Client: The target is a DUF4440 domain-containing protein from Burkholderia. Its site is largely a face of strands, with aromatic and aliphatic side chains beside polar ones. How can a helical minibinder cover the greasy part and still satisfy the polar groups?

Target sequence: MKPRFTLTQMRDVWLDAYRHADVEQLDFVASPHFFIQHENRIRTKTQYLARMRSLAADRASGTPRVAYRDEAMQIVEHGQWATISGVGSVRKDRAIDSRFDFLELWCINDARWRITALCYEHKEIDAHRPP

Starting binder: SLSKIDQKLLKKLINGFVQTLEMIADELKKENIDVKAVSVMIKEARGLYKKIGKIFPKEFDKWLKKNPEVLKLFKYLQKEVAKAEKAYRKEHGQ

Here is the predicted structure of the unmutated complex.
């Protein structure tokens, strides 16, 4: 069955939800068995959403949204699933605060692309690379 | 053969599956088990197992044959969570 929205449209929804700690949208786009993995340590979907609820509460106290962007990205579709991999960064005060290699698994469930795994690893910040 | 990205993905999916099993096992060792947490985690583990097998059937089968203790642990934990769920339902009027 063809999904109603494209992979990139759903990923845009995911990234926007991440930037704003929009827990309802994160829950909607994430697969029921979604997990996030940092360096080889995981958080399950439930653990991840609980963390995001905590961040959303902190934003009510004036914490700014996350200034994330893709620096590089590659999409490979395999019909009912896809990988999205690349390099992303978070900025503070016009400088790169952190950078990540990322690898995402997306799968079609109930005519919708849903993120199923998000794996990321910190990258060394290159002082000579422009922001 | 698998691309470099797909090889990395398989490794990360297997790690996610194994760590989920370890989290279930650790919770079941506690004096006061969070039954709702293990119920969610066992469903997540089953979902991961099915997804890995769908995406990488040959490679996952090969890995499982090299790591037979993982499938044994998975089957054991499914039984133990079911026991905990039944006891929880009985205690809470279900």
């Amino acid at each position: 069955m063809k999904p109603r929205f494209t992979l990139t449209q759903m990923r845009d929804v995911w990234l926007d939800a991440y930037r704003h700690a929009d827990v309802e949208q994160l829950d909607f786009v994430a697969s029921p068995h979604f997990f996030i993995q940092h360096e080889n340590r995981i958080r399950t979907k439930t653990q991840y959403l609980a963390r995001m609820r905590s961040l959303a509460a902190d934003r009510a106290s004036g914490t700014p949204r996350v200034a994330y962007r893709d620096e590089a990205m590659q999409i490979v579709e395999h019909g009912q699933w896809a990988t999205i991999s690349g390099v992303g960064s978070v900025r503070k005060d016009r400088a790169i605060d952190s950078r990540f290699d990322f690898l995402e698994l997306w799968c079609i469930n109930d005519a919708r692309w849903r993120i199923t795994a998000l794996c990321y690893e910190h990258k060394e910040i290159d002082a000579h690379r422009p922001p | 053969s698998l691309s470099k990205i797909d090889q990395k993905l398989l490794k990360k999916l297997i790690n996610g599956f194994v760590q989920t099993l370890e989290m279930i096992a650790d919770e079941l060792k506690k004096e006061n088990i969070d039954v709702k947490a293990v119920s969610v985690m066992i469903k997540e583990a089953r979902g991961l197992y099915k997804k890995i097998g769908k995406i990488f059937p040959k490679e996952f089968d090969k890995w499982l044959k090299k790591n037979p203790e993982v499938l044994k642990l998975f089957k054991y934990l499914q039984k133990e969570v079911a026991k905990a769920e039944k006891a929880y339902r009985k205690e809470h009027g279900q």

Consultant: All structures and outcomes here are computed predictions, and none comes from an assay. The starting binder uses mainly its first two helices. Its Leu9, Leu13, Leu48, Ile55 and Phe56 cover a patch formed by the target's Phe35, Trp81, Leu103 and Leu105. Its Lys12, Asn15 and Gln19 hydrogen-bond to the target's stretch from Gln37 to Ile42.

Client: What does E44A do in the binder's second helix?

Consultant: It brings a large predicted loss. Glu44 lies against the target's His33 and Thr44, and the mutant has no reliable placement. Alanine may be too short to cover that polar surface.

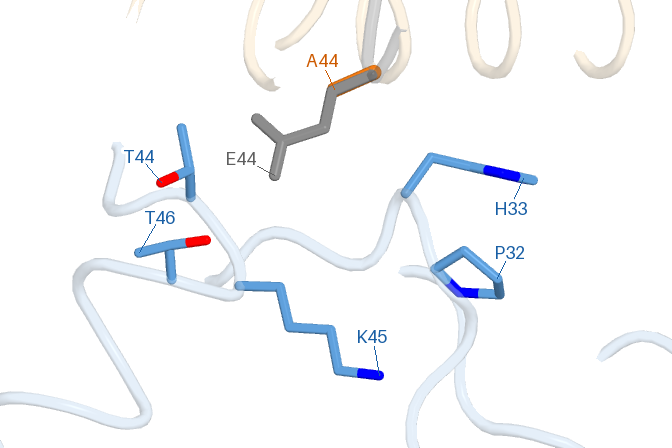
E44A overlaid on the earlier pose near target His33 and Thr44, with the old side chain gray, the new one orange and target residues blue. Each close-up shows one of several predicted models, with close polar atoms joined by dashes; the text counts only contacts that most of the models share.

Client: And K8M, in the first helix?

Consultant: That is predicted to destabilize the complex greatly. Lys8 rests on the target's Leu103. Methionine could in principle make a similar nonpolar contact, yet the docking becomes uncertain, and the contacts don't say why.

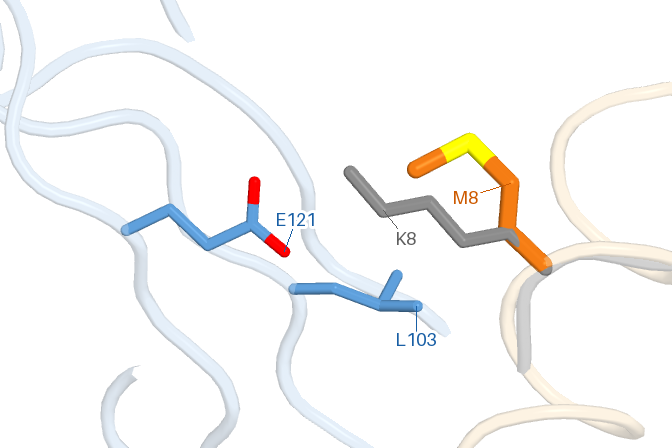
K8M beside target Leu103 and Glu121.

Client: What about F56E, in the loop after the second helix?

Consultant: It is predicted to be very damaging. Phe56 leans on the target's Trp81, and no dependable pose emerges with glutamate. A carboxylate is probably a poor substitute for a nonpolar ring against an indole.

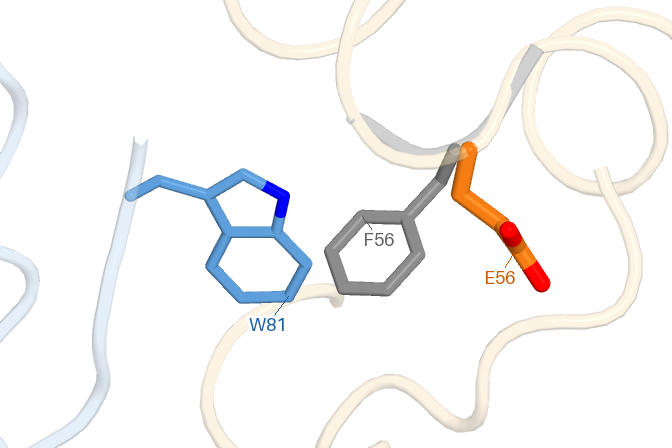
F56E overlaid on the earlier pose at target Trp81.

Client: How does M23R fare?

Consultant: It is computed to be strongly unfavorable. Met23, in the first helix, contacts the target's Ile42, while the arginine mutant has no clear binding mode. A bulky charged group may sit badly on that hydrocarbon side chain.

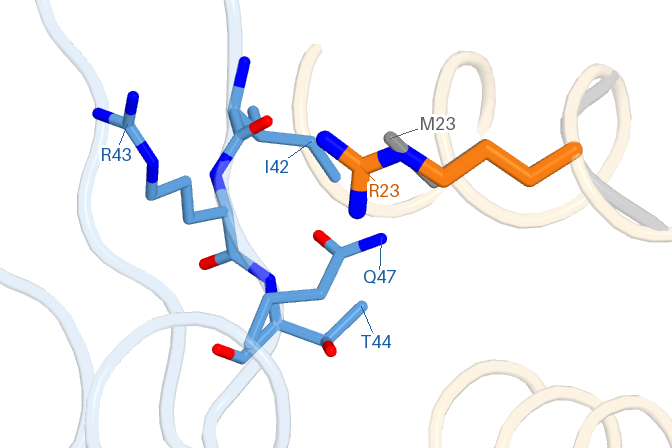
M23R overlaid on the earlier pose near target Ile42 and Gln47.

Client: What happens with D6N?

Consultant: It gives a large predicted gain and becomes the current lead. Both aspartate and asparagine, early in the first helix, only graze the target's His78, Trp81 and Thr83. The contacts shift elsewhere: binder Lys12 trades its hydrogen bond to target Asn40 for one to the Glu39 backbone, binder Asn15 settles against target Gln37, and binder Met23 reaches target Gln47. Removing a charge at the rim of the nonpolar patch may let the helix seat better.

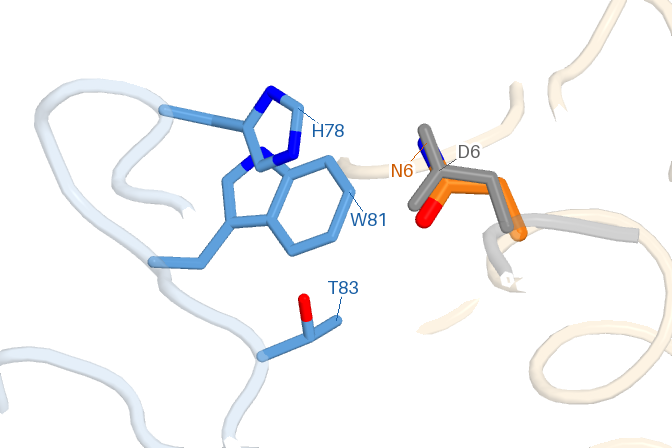
D6N near target His78, Trp81 and Thr83.

Client: What does F56Q do to that lead?

Consultant: It is predicted to be very harmful. The ring against target Trp81 is gone, and the pose is again unreliable. Since neutral glutamine fares like glutamate, the likely cause is lost aromatic or hydrophobic contact, beyond any effect of charge.

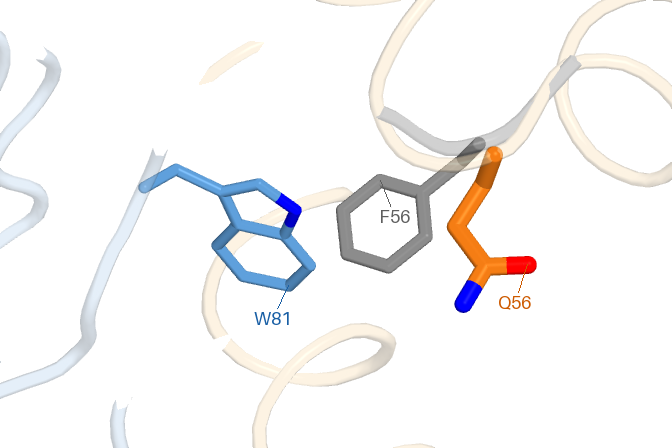
F56Q overlaid on the earlier pose at target Trp81.

Client: And I55L?

Consultant: The predicted loss is large. Ile55, at the end of the second helix, fits against the target's Trp81 and Leu105, whereas the leucine mutant finds no convincing placement. The two are isomers, so shape seems to matter as well as greasiness.

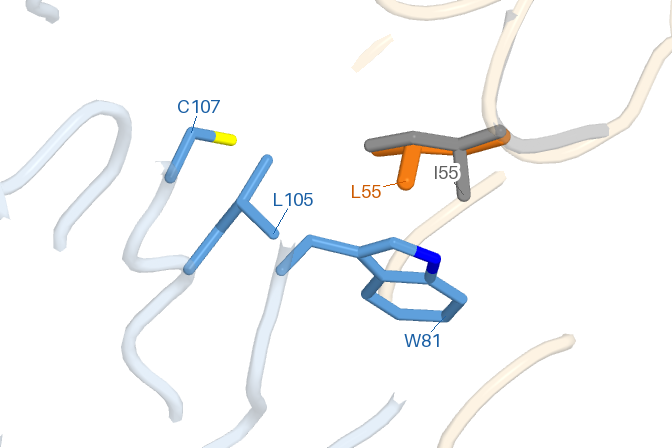
I55L overlaid on the earlier pose near target Trp81 and Leu105.

Client: What comes of K8T?

Consultant: It is predicted to be highly damaging, with the docking left in doubt. Threonine may be too short to reach target Leu103 as lysine does, and it is less suited to a helix. Neither point explains the methionine result, however.

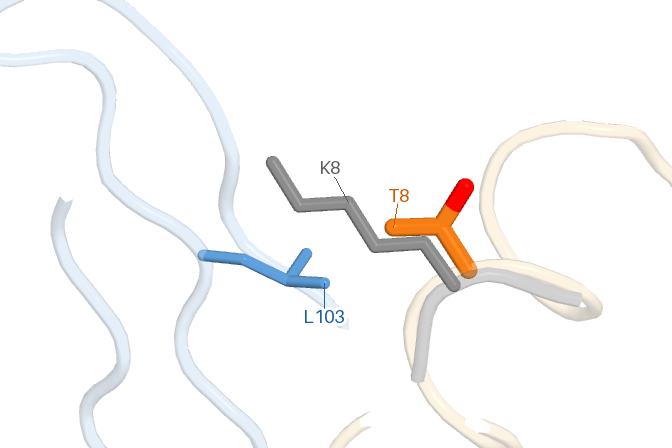
K8T beside target Leu103.

Client: How about I55V?

Consultant: That is computed to be very unfavorable. Valine keeps isoleucine's branching but lacks a carbon, and no trustworthy pose results. It may underfill the space by the target's Trp81 and Leu105.

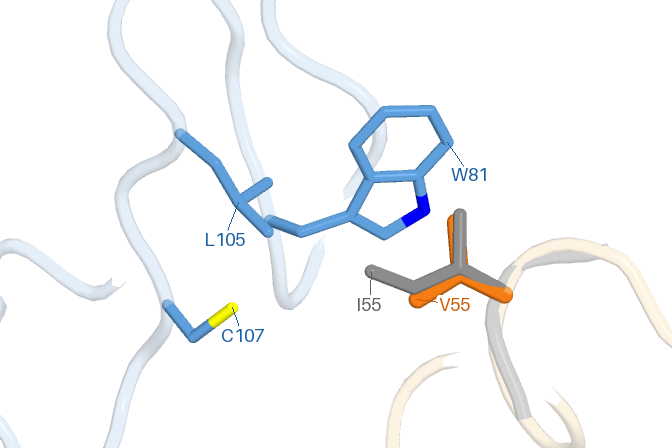
I55V overlaid on the earlier pose near target Trp81 and Leu105.

Client: What does L73K do in the fourth helix?

Consultant: It is predicted to be advantageous, so the current lead now carries D6N/L73K. Neither leucine nor lysine keeps a steady contact with the target, so the interface offers no explanation. An effect on the binder's own fold or overall charge is possible.

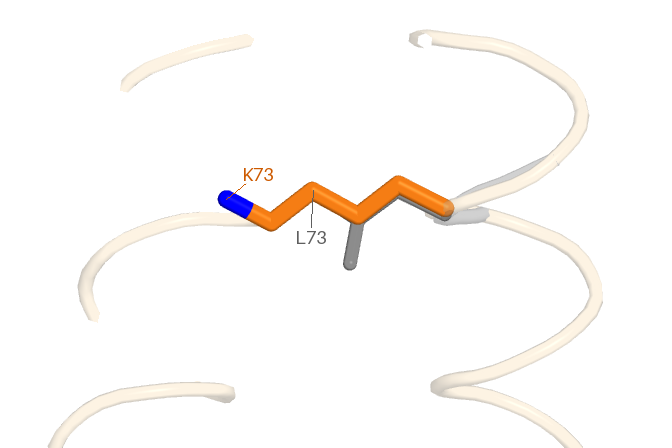
L73K, with no target residue close enough to draw.

Client: And N15D, in the first helix?

Consultant: It is predicted to destabilize the complex severely. Asn15 hydrogen-bonds to the target's Gln37 and Asn40 backbone, while aspartate merely brushes Gln37. Binder Lys12 also loses its bonds to Gln37 and Glu39, and binder Met23 leaves Gln47. Aspartate lacks the amide's donor group and apparently cannot make a substitute bond.

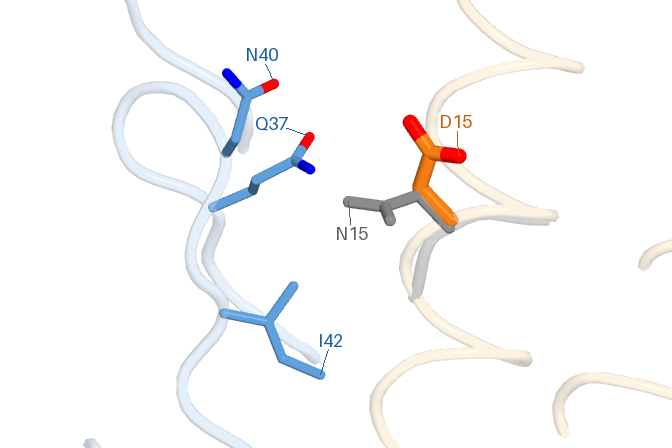
N15D near target Gln37, Asn40 and Ile42.

Client: What about K12P?

Consultant: A large predicted loss follows. Lys12 bonds through its backbone to target Gln37, hydrogen-bonds to the Glu39 backbone, lies on Cys119 and forms a salt bridge with Glu121. With proline, the binding mode is unresolved. It removes the long charged side chain and probably distorts the helix too.

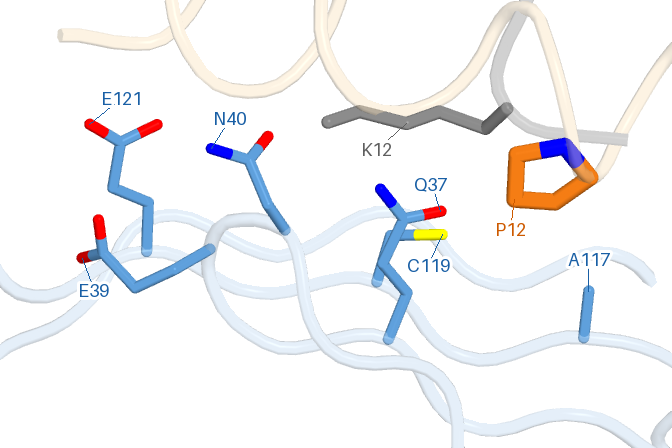
K12P near target Gln37, Glu39, Cys119 and Glu121.

Client: How does E44A behave in the current lead?

Consultant: Here too it is predicted to be very harmful. This time there is a pose: alanine still touches target His33 but loses Thr44, and binder Met23 slips off target Gln47. That supports the idea that glutamate's reach matters, though its charge may contribute.

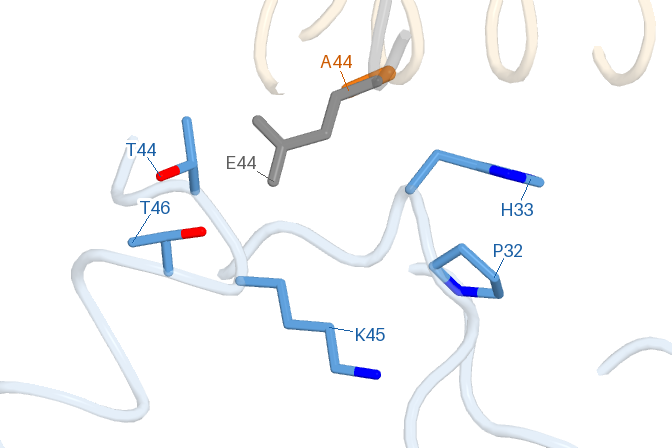
E44A near target His33 and Thr44.

Client: And I55Y?

Consultant: It is computed to be strongly unfavorable, with no credible docking. Tyrosine may crowd the target's Trp81 and Leu105, where isoleucine fits. Together with leucine and valine, this suggests a space selective for both size and shape.

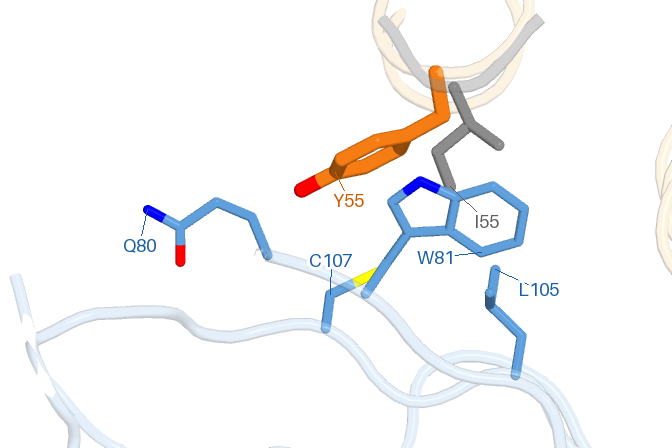
I55Y near target Trp81 and Leu105.

Client: What does K8L do?

Consultant: It is predicted to be tolerated, with no real change, and the lead keeps lysine. Leucine preserves the contact with target Leu103, although binder Lys12 loses its bond to the Glu39 backbone. A positive charge therefore seems dispensable here. Methionine went into an earlier background, so the two aren't directly comparable.

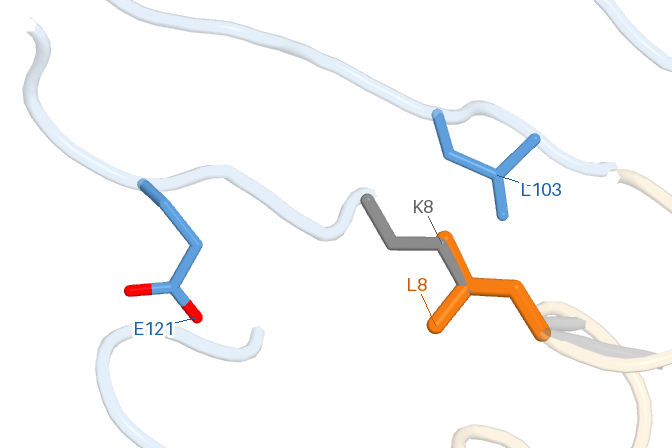
K8L beside target Leu103 and Glu121.

Client: How does N15E turn out?

Consultant: It is predicted to be harmless but no better, so asparagine stays. Glutamate keeps a hydrogen bond to target Gln37 and gives up the one to Asn40. Binder Lys12 loses its Glu39 bond and now engages Gln37 through its side chain instead of its backbone. Glutamate's extra length may preserve the Gln37 link that aspartate loses despite having the same charge.

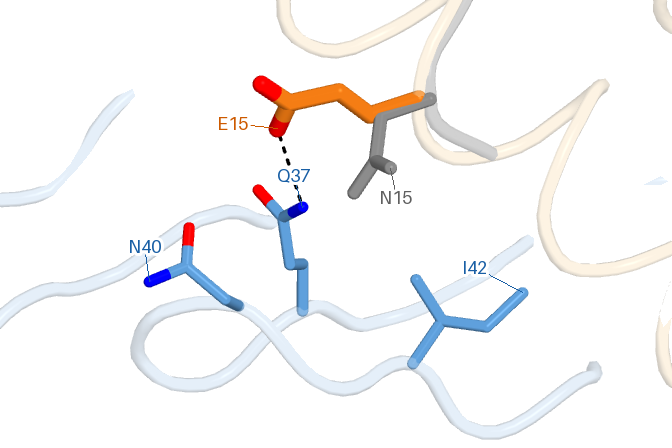
N15E near target Gln37, Asn40 and Ile42.

Client: And V40T, in the second helix?

Consultant: The predicted effect is neutral, and it isn't carried forward. Valine and the similarly shaped threonine both just skim the target's Thr46. Binder Met23 loses target Gln47 without evident cost, which suggests that contact is secondary.

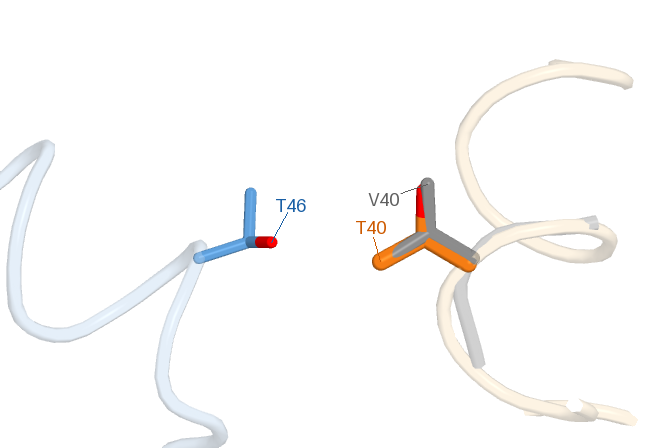
V40T beside target Thr46.

Client: Which design is best overall?

Consultant: The D6N/L73K mutant, which has a confidently modelled interface and a large predicted gain over the start.

Final binder: SLSKINQKLLKKLINGFVQTLEMIADELKKENIDVKAVSVMIKEARGLYKKIGKIFPKEFDKWLKKNPEVLKKFKYLQKEVAKAEKAYRKEHGQ

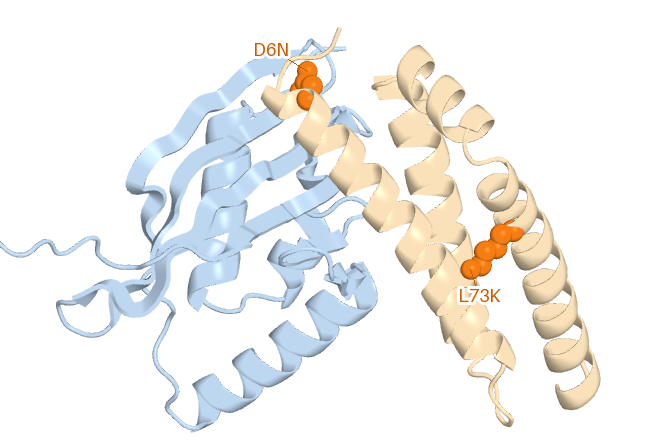
The final complex, with the target pale blue, the binder pale orange and side chains that differ from the start as orange spheres.

Client: So what does this target want from a binder?

Consultant: The predictions favor closely fitted nonpolar cover for its Trp81 and Leu105, with isoleucine at binder position 55 and phenylalanine at 56. Binder Leu9, Leu13 and Leu48 cover more of the patch, though none was replaced. Along the polar edge, they favor Lys12 pairing with target Glu121, and asparagine or glutamate at 15 bonding to target Gln37.

They also favor methionine at binder position 23 against target Ile42, glutamate at 44 across target His33 and Thr44, and lysine or leucine at 8 on target Leu103. Neutral asparagine is preferred to aspartate at 6, and lysine to leucine at 73, away from the interface.

The replacements they disfavor are polar residues at 56, leucine, valine or tyrosine at 55, proline at 12, aspartate at 15, arginine at 23, alanine at 44, and threonine or methionine at 8.